The target is an AraC family transcriptional regulator from Bacteroidales.

Target sequence: MDNGLTRDRTAEMIGTNRTYLSRVINEKTGMSFVNYLNSYRIEKALEILSDTDDDTPLKAIGPAVGFSSMSTFYKLFQEKVGMTPTKYRQKIIEISKNDNLTKSA

Starting nanobody, numbered sequentially along the chain: QVKLQESGGGLVQPGGSLRLSCASSVPLSSFNLMGWYRQAPGKQRELVAGILRLGGTFYADSVKGRFTISRDDAKNTVFLQMNSLTTEDTAVYYCNAIGIEGGDLYAYWGQGTQVTVSS

In silico complex, binder last:
């Protein structure tokens, strides 16, 4: 419960440094702060979706990682990952099974 | 051609530690997800740990607090530090890498390294 409030308050407390953070992120990564944040949010979604022990319903993943809209989550996930969250989870489960998914390059 | 080569397996006593390495023939940035799976005799292969391109990690419940996955992009290597080992950790450990290309997911596997925990 307090983690969300603490992080929001920390962001407010360093809000005067957002321009600095945006500049550092841009210099290090070539991305705006918003694009970097969204990349981080998508990586958090990938953590959930890649963990076959995590059964979080797809509809809950976007909100859990900071998206207010399911359509925005799916759009950005597709853009950054190249497939839908549904397809990604299905593929990860198939890979984790041992029936026929050994692959070499 | 992508190749993954595991090392660091062996025989260890209960309570002991091992560090597994997985060397990639290509930069680790070529993959979206790398990780370790294990398979014990008579059991299904199971996820042990994963690490994402930006450094996010996840672990199977059975190894949380005991195992740590990490990556060294300069060495093209992913590591699994395994502490407080028990006989239930005995398995062949496989390095896995997952790339995304053309809207599809490609998995690459190493040949595996045996870890045996026995007194």
């Amino acid at each position: 419960m307090d983690n969300g409030l603490t992080r929001d308050r920390t962001a407010e407390m360093i809000g005067t440094n957002r321009t600095y953070l945006s500049r550092v992120i841009n210099e290090k990564t070539g991305m705006s702060f918003v694009n970097y944040l969204n990349s981080y949010r998508i990586e958090k979604a990938l953590e959930i979706l890649s963990d076959t022990d995590d059964d979080t319903p797809l509809k809950a993943i976007g909100p859990a990682v900071g998206f207010s809209s399911m359509s925005t989550f799916y759009k950005l996930f597709q853009e950054k990952v190249g497939m839908t969250p549904t397809k990604y989870r299905q593929k990860i489960i198939e890979i984790s099974k041992n029936d026929n998914l050994t692959k070499s390059a | 051609q992508v190749k993954l080569q595991e090392s660091g397996g062996g025989l260890v006593q209960p309570g002991g530690s091992l560090r597994l390495s997985c060397a990639s023939s290509v930069p680790l940035s070529s993959f979206n997800l790398m990780g370790w799976y294990r398979q014990a005799p008579g059991k299904q292969r199971e996820l042990v740990a994963g690490i994402l391109r930006l450094g996010g990690t996840f672990y199977a419940d059975s190894v949380k607090g005991r195992f740590t996955i990490s990556r060294d992009d300069a060495k093209n290597t992913v590591f699994l530090q395994m502490n407080s080992l028990t006989t239930e950790d005995t398995a062949v450990y496989y390095c896995n890498a997952i790339g995304i290309e053309g809207g599809d997911l490609y998995a690459y596997w190493g040949q595996g390294t045996q870890v045996t925990v026995s007194s």

Every structure and binding outcome here comes from computation, not from experiment.

Q: What happens with G56A, which adds a methyl group in the binder's CDR2 loop?

A: Predicted binding is weaker. Gly56 only grazes the target's Glu43 and Glu47, whereas Ala56 rests against Glu43 and forms a backbone hydrogen bond to it. Those added contacts do not explain the loss; perhaps the loop needs glycine's backbone freedom. The starting sequence remains the working design.

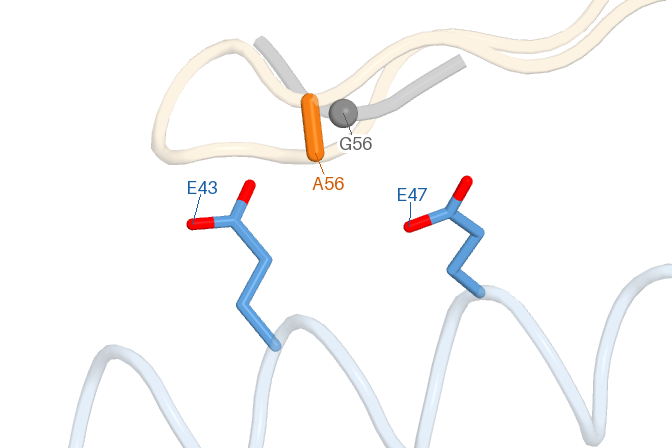
G56A beside target Glu43 and Glu47, with the old side chain gray, the new one orange and target residues blue. Dashes in these pictures mark polar contacts in a single prediction; only those that persist from model to model count as bonds in the text.

Q: How does L52Y fare, placing an aromatic ring in the same loop?

A: The calculation strongly disfavors it. The binder's Leu52 lies against Glu43, Leu46 and Glu47 on a target helix, where glutamates can offer the carbon parts of their side chains for packing. With Tyr52, no reliable binding arrangement emerges. The ring may be too bulky for this spot, and leucine stays.

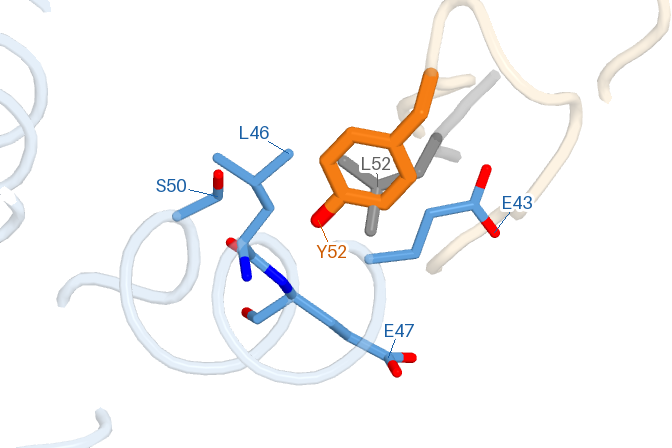
L52Y with target Glu43, Leu46, Glu47 and Ser50.

Q: Suppose one candidate combines L52V with D104E in CDR3. What follows?

A: It comes out ahead in the prediction, and both mutations enter the working design. The smaller Val52 reaches the same target residues as leucine. The longer Glu104 forms a salt bridge with target Lys87, whereas Asp104 pairs with Lys91. The binder's Ile98 and Ile100 also gain contact with target Ile92 and Gly82, respectively. CDR3 may be sitting more snugly, but neither mutation can be credited alone.

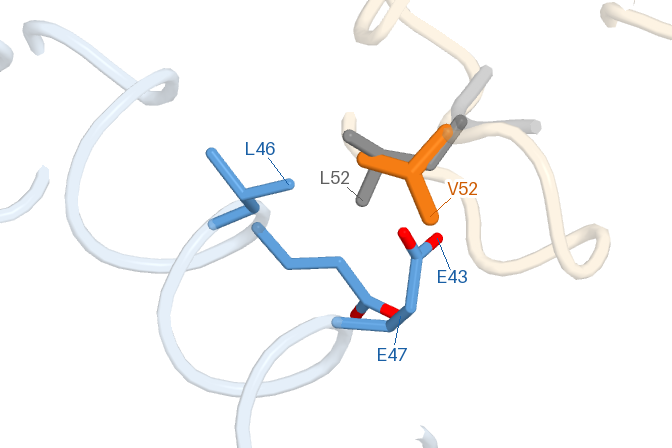
L52V with target Glu43, Leu46 and Glu47.

Q: What does Y108A do, removing a ring at the end of CDR3?

A: It is predicted to be very harmful, so Tyr108 is kept. Neither tyrosine nor alanine holds a steady contact with the target here, which leaves the result unexplained at the interface. One possibility is that tyrosine supports the shape of the binder's own loop.

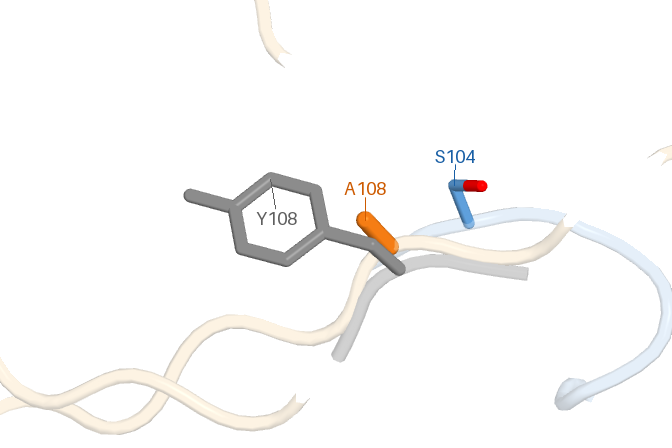
Y108A with target Ser104.

Q: Back in CDR2, what is the effect of G56T?

A: This candidate falls far behind in the prediction. Thr56, like glycine, merely brushes target Glu47. Elsewhere, the binder's Val52 loses contact with target Leu46 and Glu47, and its Leu33 comes away from target Ser50. Since alanine is also disfavored, a side chain here probably disturbs the loop's conformation. Gly56 stays.

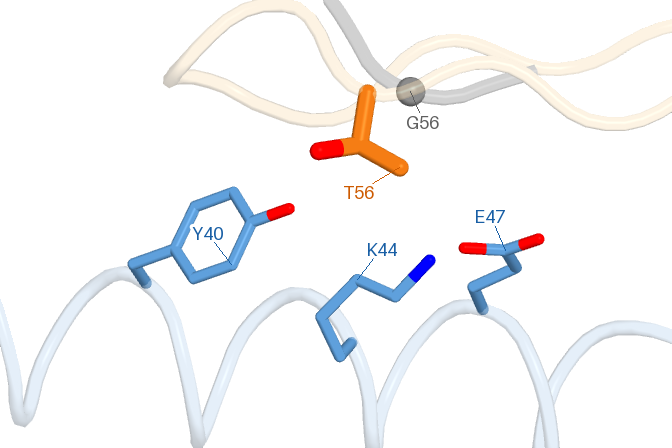
G56T with target Tyr40, Lys44 and Glu47.

Q: How does CDR3 respond to L105Y?

A: Predicted binding is much weaker. The binder's Leu105 nestles among target Met83, Tyr88, Lys91 and Ile92, a largely nonpolar patch well matched to an aliphatic side chain. The tyrosine candidate cannot be placed on the target with confidence. Its rigid ring and polar hydroxyl may fit that patch poorly, and the working design retains leucine.

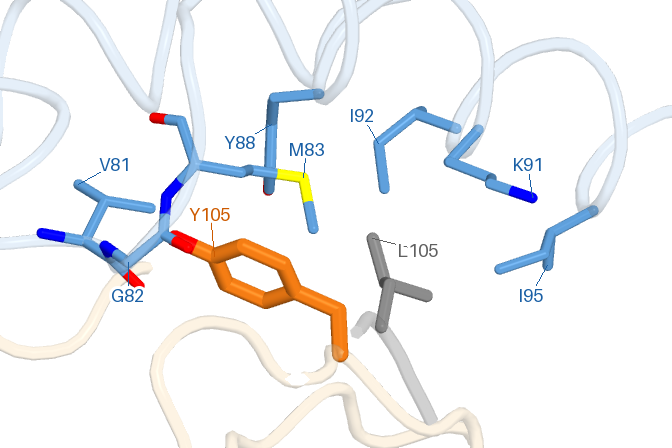
L105Y laid onto the earlier design's pose, with target residues including Met83, Tyr88, Lys91 and Ile92.

Q: What about I100F, exchanging one hydrophobic CDR3 side chain for another?

A: It is heavily disfavored by the calculation and is dropped. Ile100 covers the target's Val81, Gly82, Met83 and Tyr88. Phe100 keeps Val81 and Tyr88 and reaches Leu46, but gives up Gly82 and Met83. The binder's Leu33, Val52 and Ile98 also lose their respective contacts with target Ser50, Leu46 and Ile92, suggesting that the ring makes room for itself at its neighbors' expense.

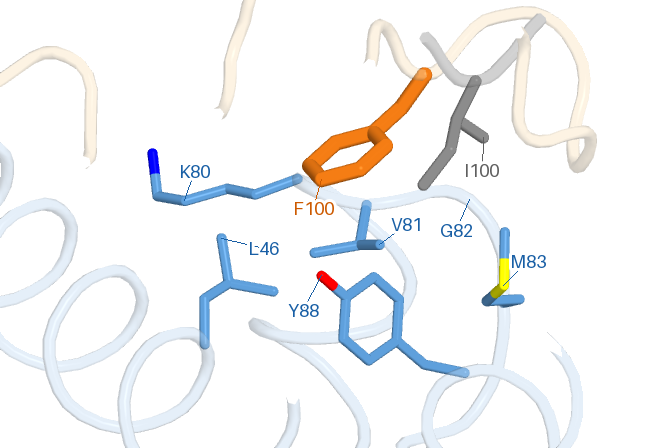
I100F with target residues including Leu46, Val81, Gly82, Met83 and Tyr88.

Q: In CDR1, L28I moves the branch point of a side chain. What is the result?

A: The mutation is predicted to be helpful, and Ile28 joins the working design. Neither residue has a lasting contact with the target, so direct interactions cannot account for the gain. Isoleucine might alter how CDR1 settles against the rest of the nanobody.

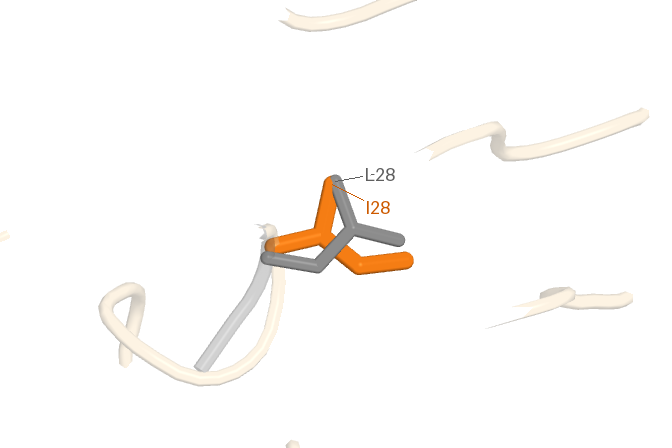
L28I, with no target residue close enough to be drawn.

Q: Where does V52F leave the binder?

A: Far behind in the prediction, so Val52 remains. In the working design, valine touches target Leu46 and Glu47; phenylalanine touches both and Glu43 as well. However, binder Leu33 separates from target Ser50, and binder Ile98 from target Ile92. Together with the tyrosine result, this suggests that a ring here keeps the surrounding surfaces from closing together.

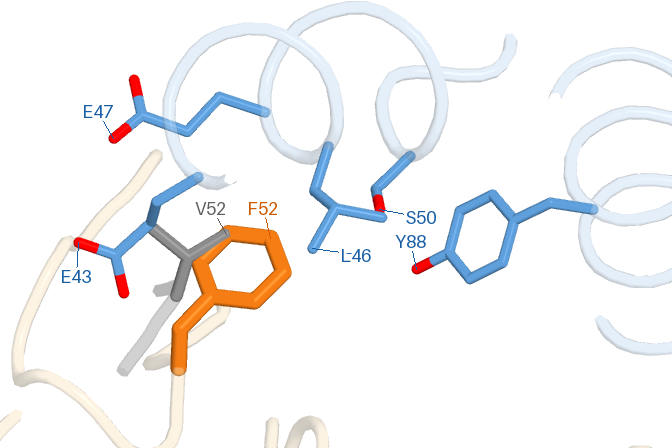
V52F with target Glu43, Leu46, Glu47, Ser50 and Tyr88.

Q: What happens when L33P puts a proline into CDR1?

A: Predicted binding is stronger, and Pro33 is carried forward. Leu33 leans on target Ser50, while proline only skims Leu46, Ser50 and Tyr88. The new contacts appear elsewhere: binder Asn32 hydrogen-bonds to target Glu43, and binder Leu47 meets target Asp51. Binder Asp61 also approaches target Asp53, a potentially repulsive pairing. Proline restricts the backbone, so it may help by holding its neighbors in useful positions.

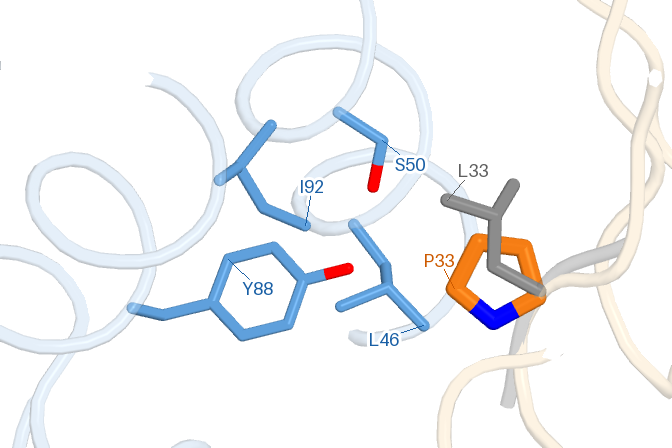
L33P with target Leu46, Ser50, Tyr88 and Ile92.

Q: E101S removes a negative charge from CDR3. How does that compare?

A: It is predicted to be harmless but brings no clear gain, so Glu101 stays. Neither residue engages the target steadily. Binder Gln1 loses its contact with target Ala105, and hydrogen bonds from binder Ala107 and Trp109 to target Lys103 and Thr102 disappear. These links to the target's C-terminal tail therefore seem to count for little.

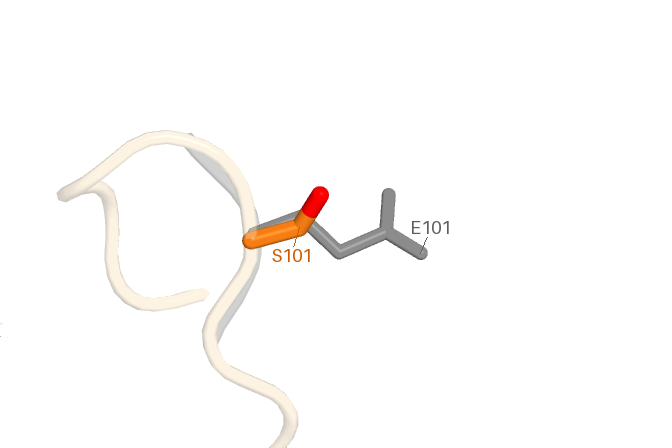
E101S, with no target residue near enough to appear.

Q: What if V52G removes that CDR2 side chain altogether?

A: The calculation disfavors it, and valine is retained. Val52 now sits against target Glu43, Leu46 and Glu47, whereas glycine maintains no contact. The binder's Gln1 and Trp109 also let go of the target's tail. Position 52 apparently needs some nonpolar bulk to fill the space against the helix, though less than a ring supplies.

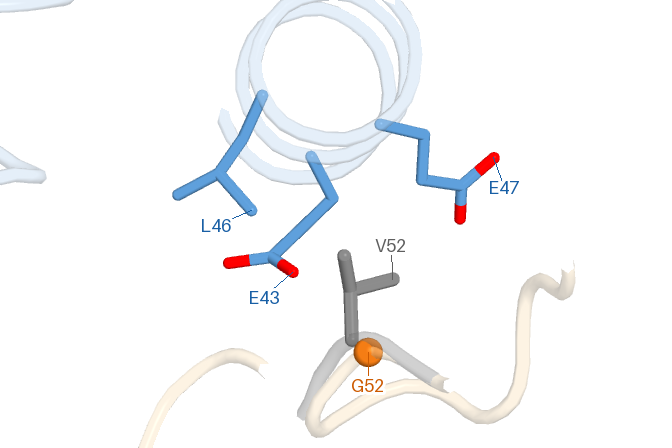
V52G with target Glu43, Leu46 and Glu47.

Q: How do G103F and A107D perform together in CDR3?

A: The pair is predicted to be very harmful, and neither is kept. Gly103 makes a backbone hydrogen bond to target Lys87; Phe103 instead touches target Gly82. Asp107 preserves alanine's contact with target Ile95 but loses the backbone hydrogen bond with target Lys103. The salt bridge from binder Glu104 to Lys87 also goes, as do tail contacts from binder Gln1 and Trp109. Releasing Lys87 or putting a charge beside nonpolar Ile95 could each be costly, but this candidate cannot separate them.

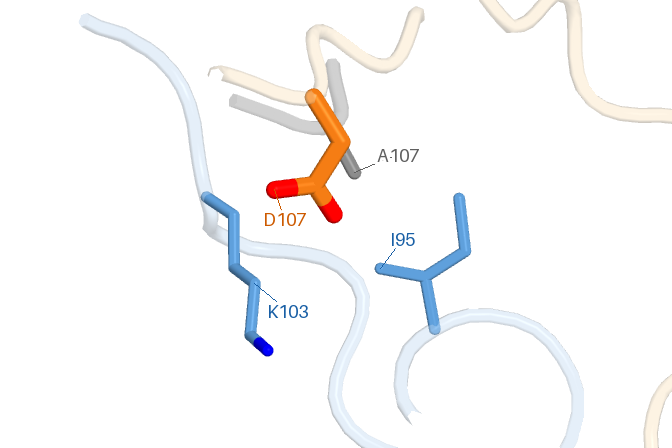
A107D with target Ile95 and Lys103.

Q: F58K brings a positive charge to CDR2, near acidic target residues. What does it do?

A: Predicted binding becomes much weaker, so Phe58 stays. Its ring lies across target Glu47, Ser50 and Asp51. Lys58 forms salt bridges with target Asp51 and Asp53, and the binder shifts position. New contacts appear, including a salt bridge from binder Arg53 to target Glu43, but binder Tyr37 loses its hydrogen bond and packing with target Ser96. Exposed salt bridges compete with water and may not repay the loss of a broad aromatic contact and the original orientation.

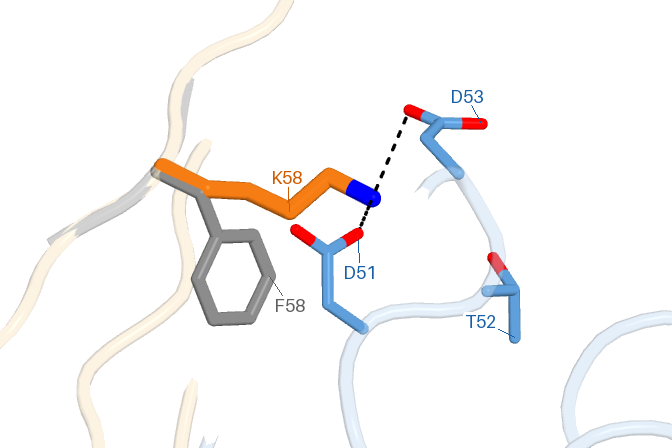
F58K with target Asp51, Thr52 and Asp53, the old binder laid onto the new pose.

Q: What comes of P33S, which puts a small polar residue in CDR1?

A: It is strongly disfavored by the calculation, and proline remains. Of proline's light contacts with target Leu46, Ser50 and Tyr88, serine keeps only the last. Binder Asn32 switches its hydrogen bond from target Glu43 to Tyr88, and binder Arg53 loses its backbone bond to Glu43, although binder Ile98 gains contact with target Ile95. With both leucine and serine behind proline, backbone shape seems to matter more than size.

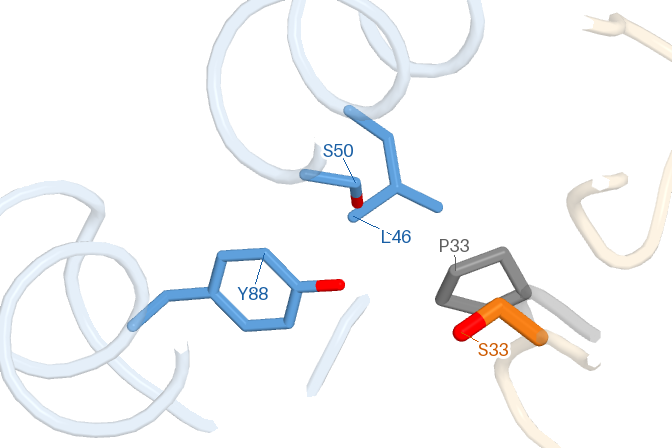
P33S with target Leu46, Ser50 and Tyr88.

Q: What happens when V52F and L105Y appear in one candidate?

A: It comes out far behind in the prediction and is set aside. Val52 contacts target Glu43, Leu46 and Glu47, and Leu105 contacts target Tyr88, Lys91 and Ile92. With both replaced, the calculation finds no dependable placement. Each mutation is also disfavored alone in an earlier working design, and there is no sign that one compensates for the other.

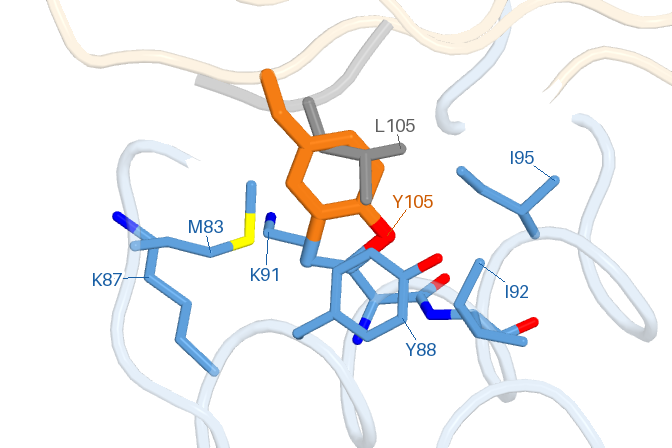
L105Y in the double mutant, with target Met83, Lys87, Tyr88, Lys91, Ile92 and Ile95.

Q: How does V52R fare, with arginine facing the target's glutamates?

A: It is predicted to be very harmful, and Val52 stays. Valine fits against target Glu43, Leu46 and Glu47, while the arginine candidate yields no trustworthy complex. Despite the nearby acids, the site seems to act as a small nonpolar recess around Leu46, poorly suited to a long, charged side chain.

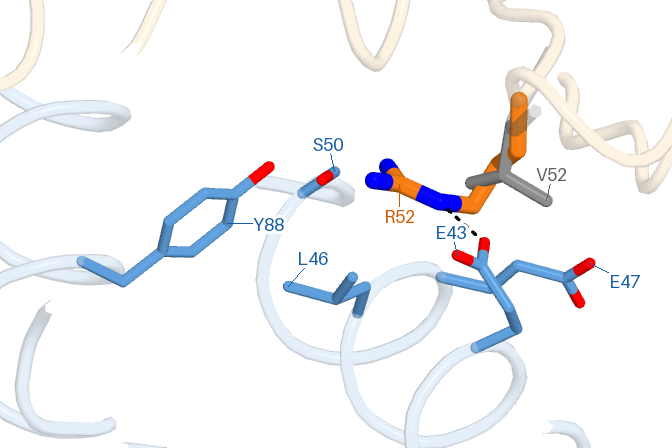
V52R with target Glu43, Leu46, Glu47, Ser50 and Tyr88.

Q: What is the effect of Y108N, replacing a CDR3 ring with a small amide?

A: Predicted binding is about the same, and the working design keeps tyrosine. Tyr108 now rests on target Lys103, which asparagine hardly reaches, and binder Trp109 loses its hydrogen bond to target Thr102. The ring thus seems dispensable here. The large penalty for alanine may reflect that particular residue or the earlier working design; the contacts do not say which.

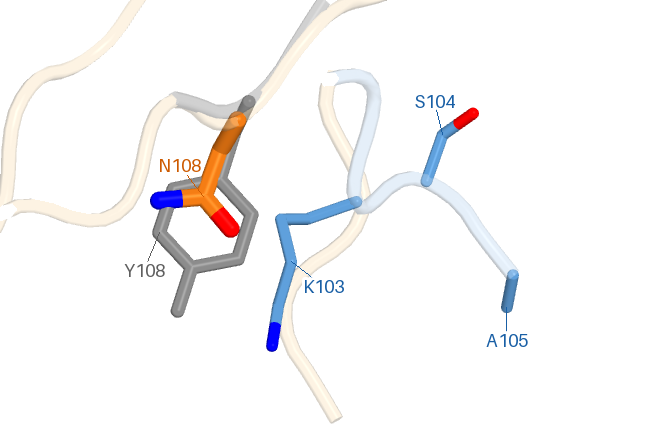
Y108N with target Lys103, Ser104 and Ala105.

The best design overall carries L28I, L33P, L52V and D104E. It comes out far ahead of the start in the prediction, with a confidently modelled interface.

Final sequence: QVKLQESGGGLVQPGGSLRLSCASSVPISSFNPMGWYRQAPGKQRELVAGIVRLGGTFYADSVKGRFTISRDDAKNTVFLQMNSLTTEDTAVYYCNAIGIEGGELYAYWGQGTQVTVSS

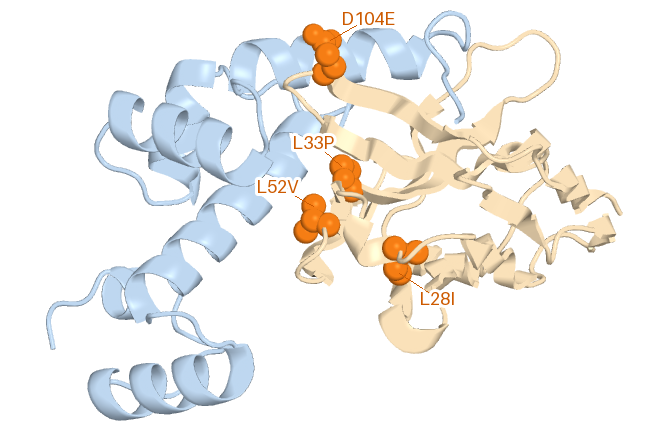
The whole final complex, with the target pale blue, the binder pale orange and side chains that differ from the start as orange spheres.

Against the target helix bearing Glu43, Leu46 and Glu47, the predictions favor a compact aliphatic residue at binder position 52, with Phe58 lying alongside over target Ser50 and Asp51. Target Glu43 takes hydrogen bonds from binder Asn32 and the backbones of Arg53 and Leu54. The binder's Pro33, Gly56 and Ile28 are favored despite little or no contact, possibly because they shape the loops.

In CDR3, the predictions favor aliphatic side chains: Ile100 against target Val81, Met83 and Tyr88, and Leu105 against target Tyr88, Lys91 and Ile92. The favored design also holds target Lys87 through binder Gly103 and Glu104, and target Ser96 through framework Tyr37, although these contributions are not isolated. Contacts with the target's tail appear more negotiable.

The changes to avoid, according to the calculation, are aromatic rings at binder positions 52, 100 and 105, glycine or arginine at 52, lysine at 58, alanine or threonine at 56, serine at 33, alanine at 108, and G103F combined with A107D. Overall, the predictions favor closely fitted nonpolar side chains over extra bulk or positive charges placed beside the target's acids.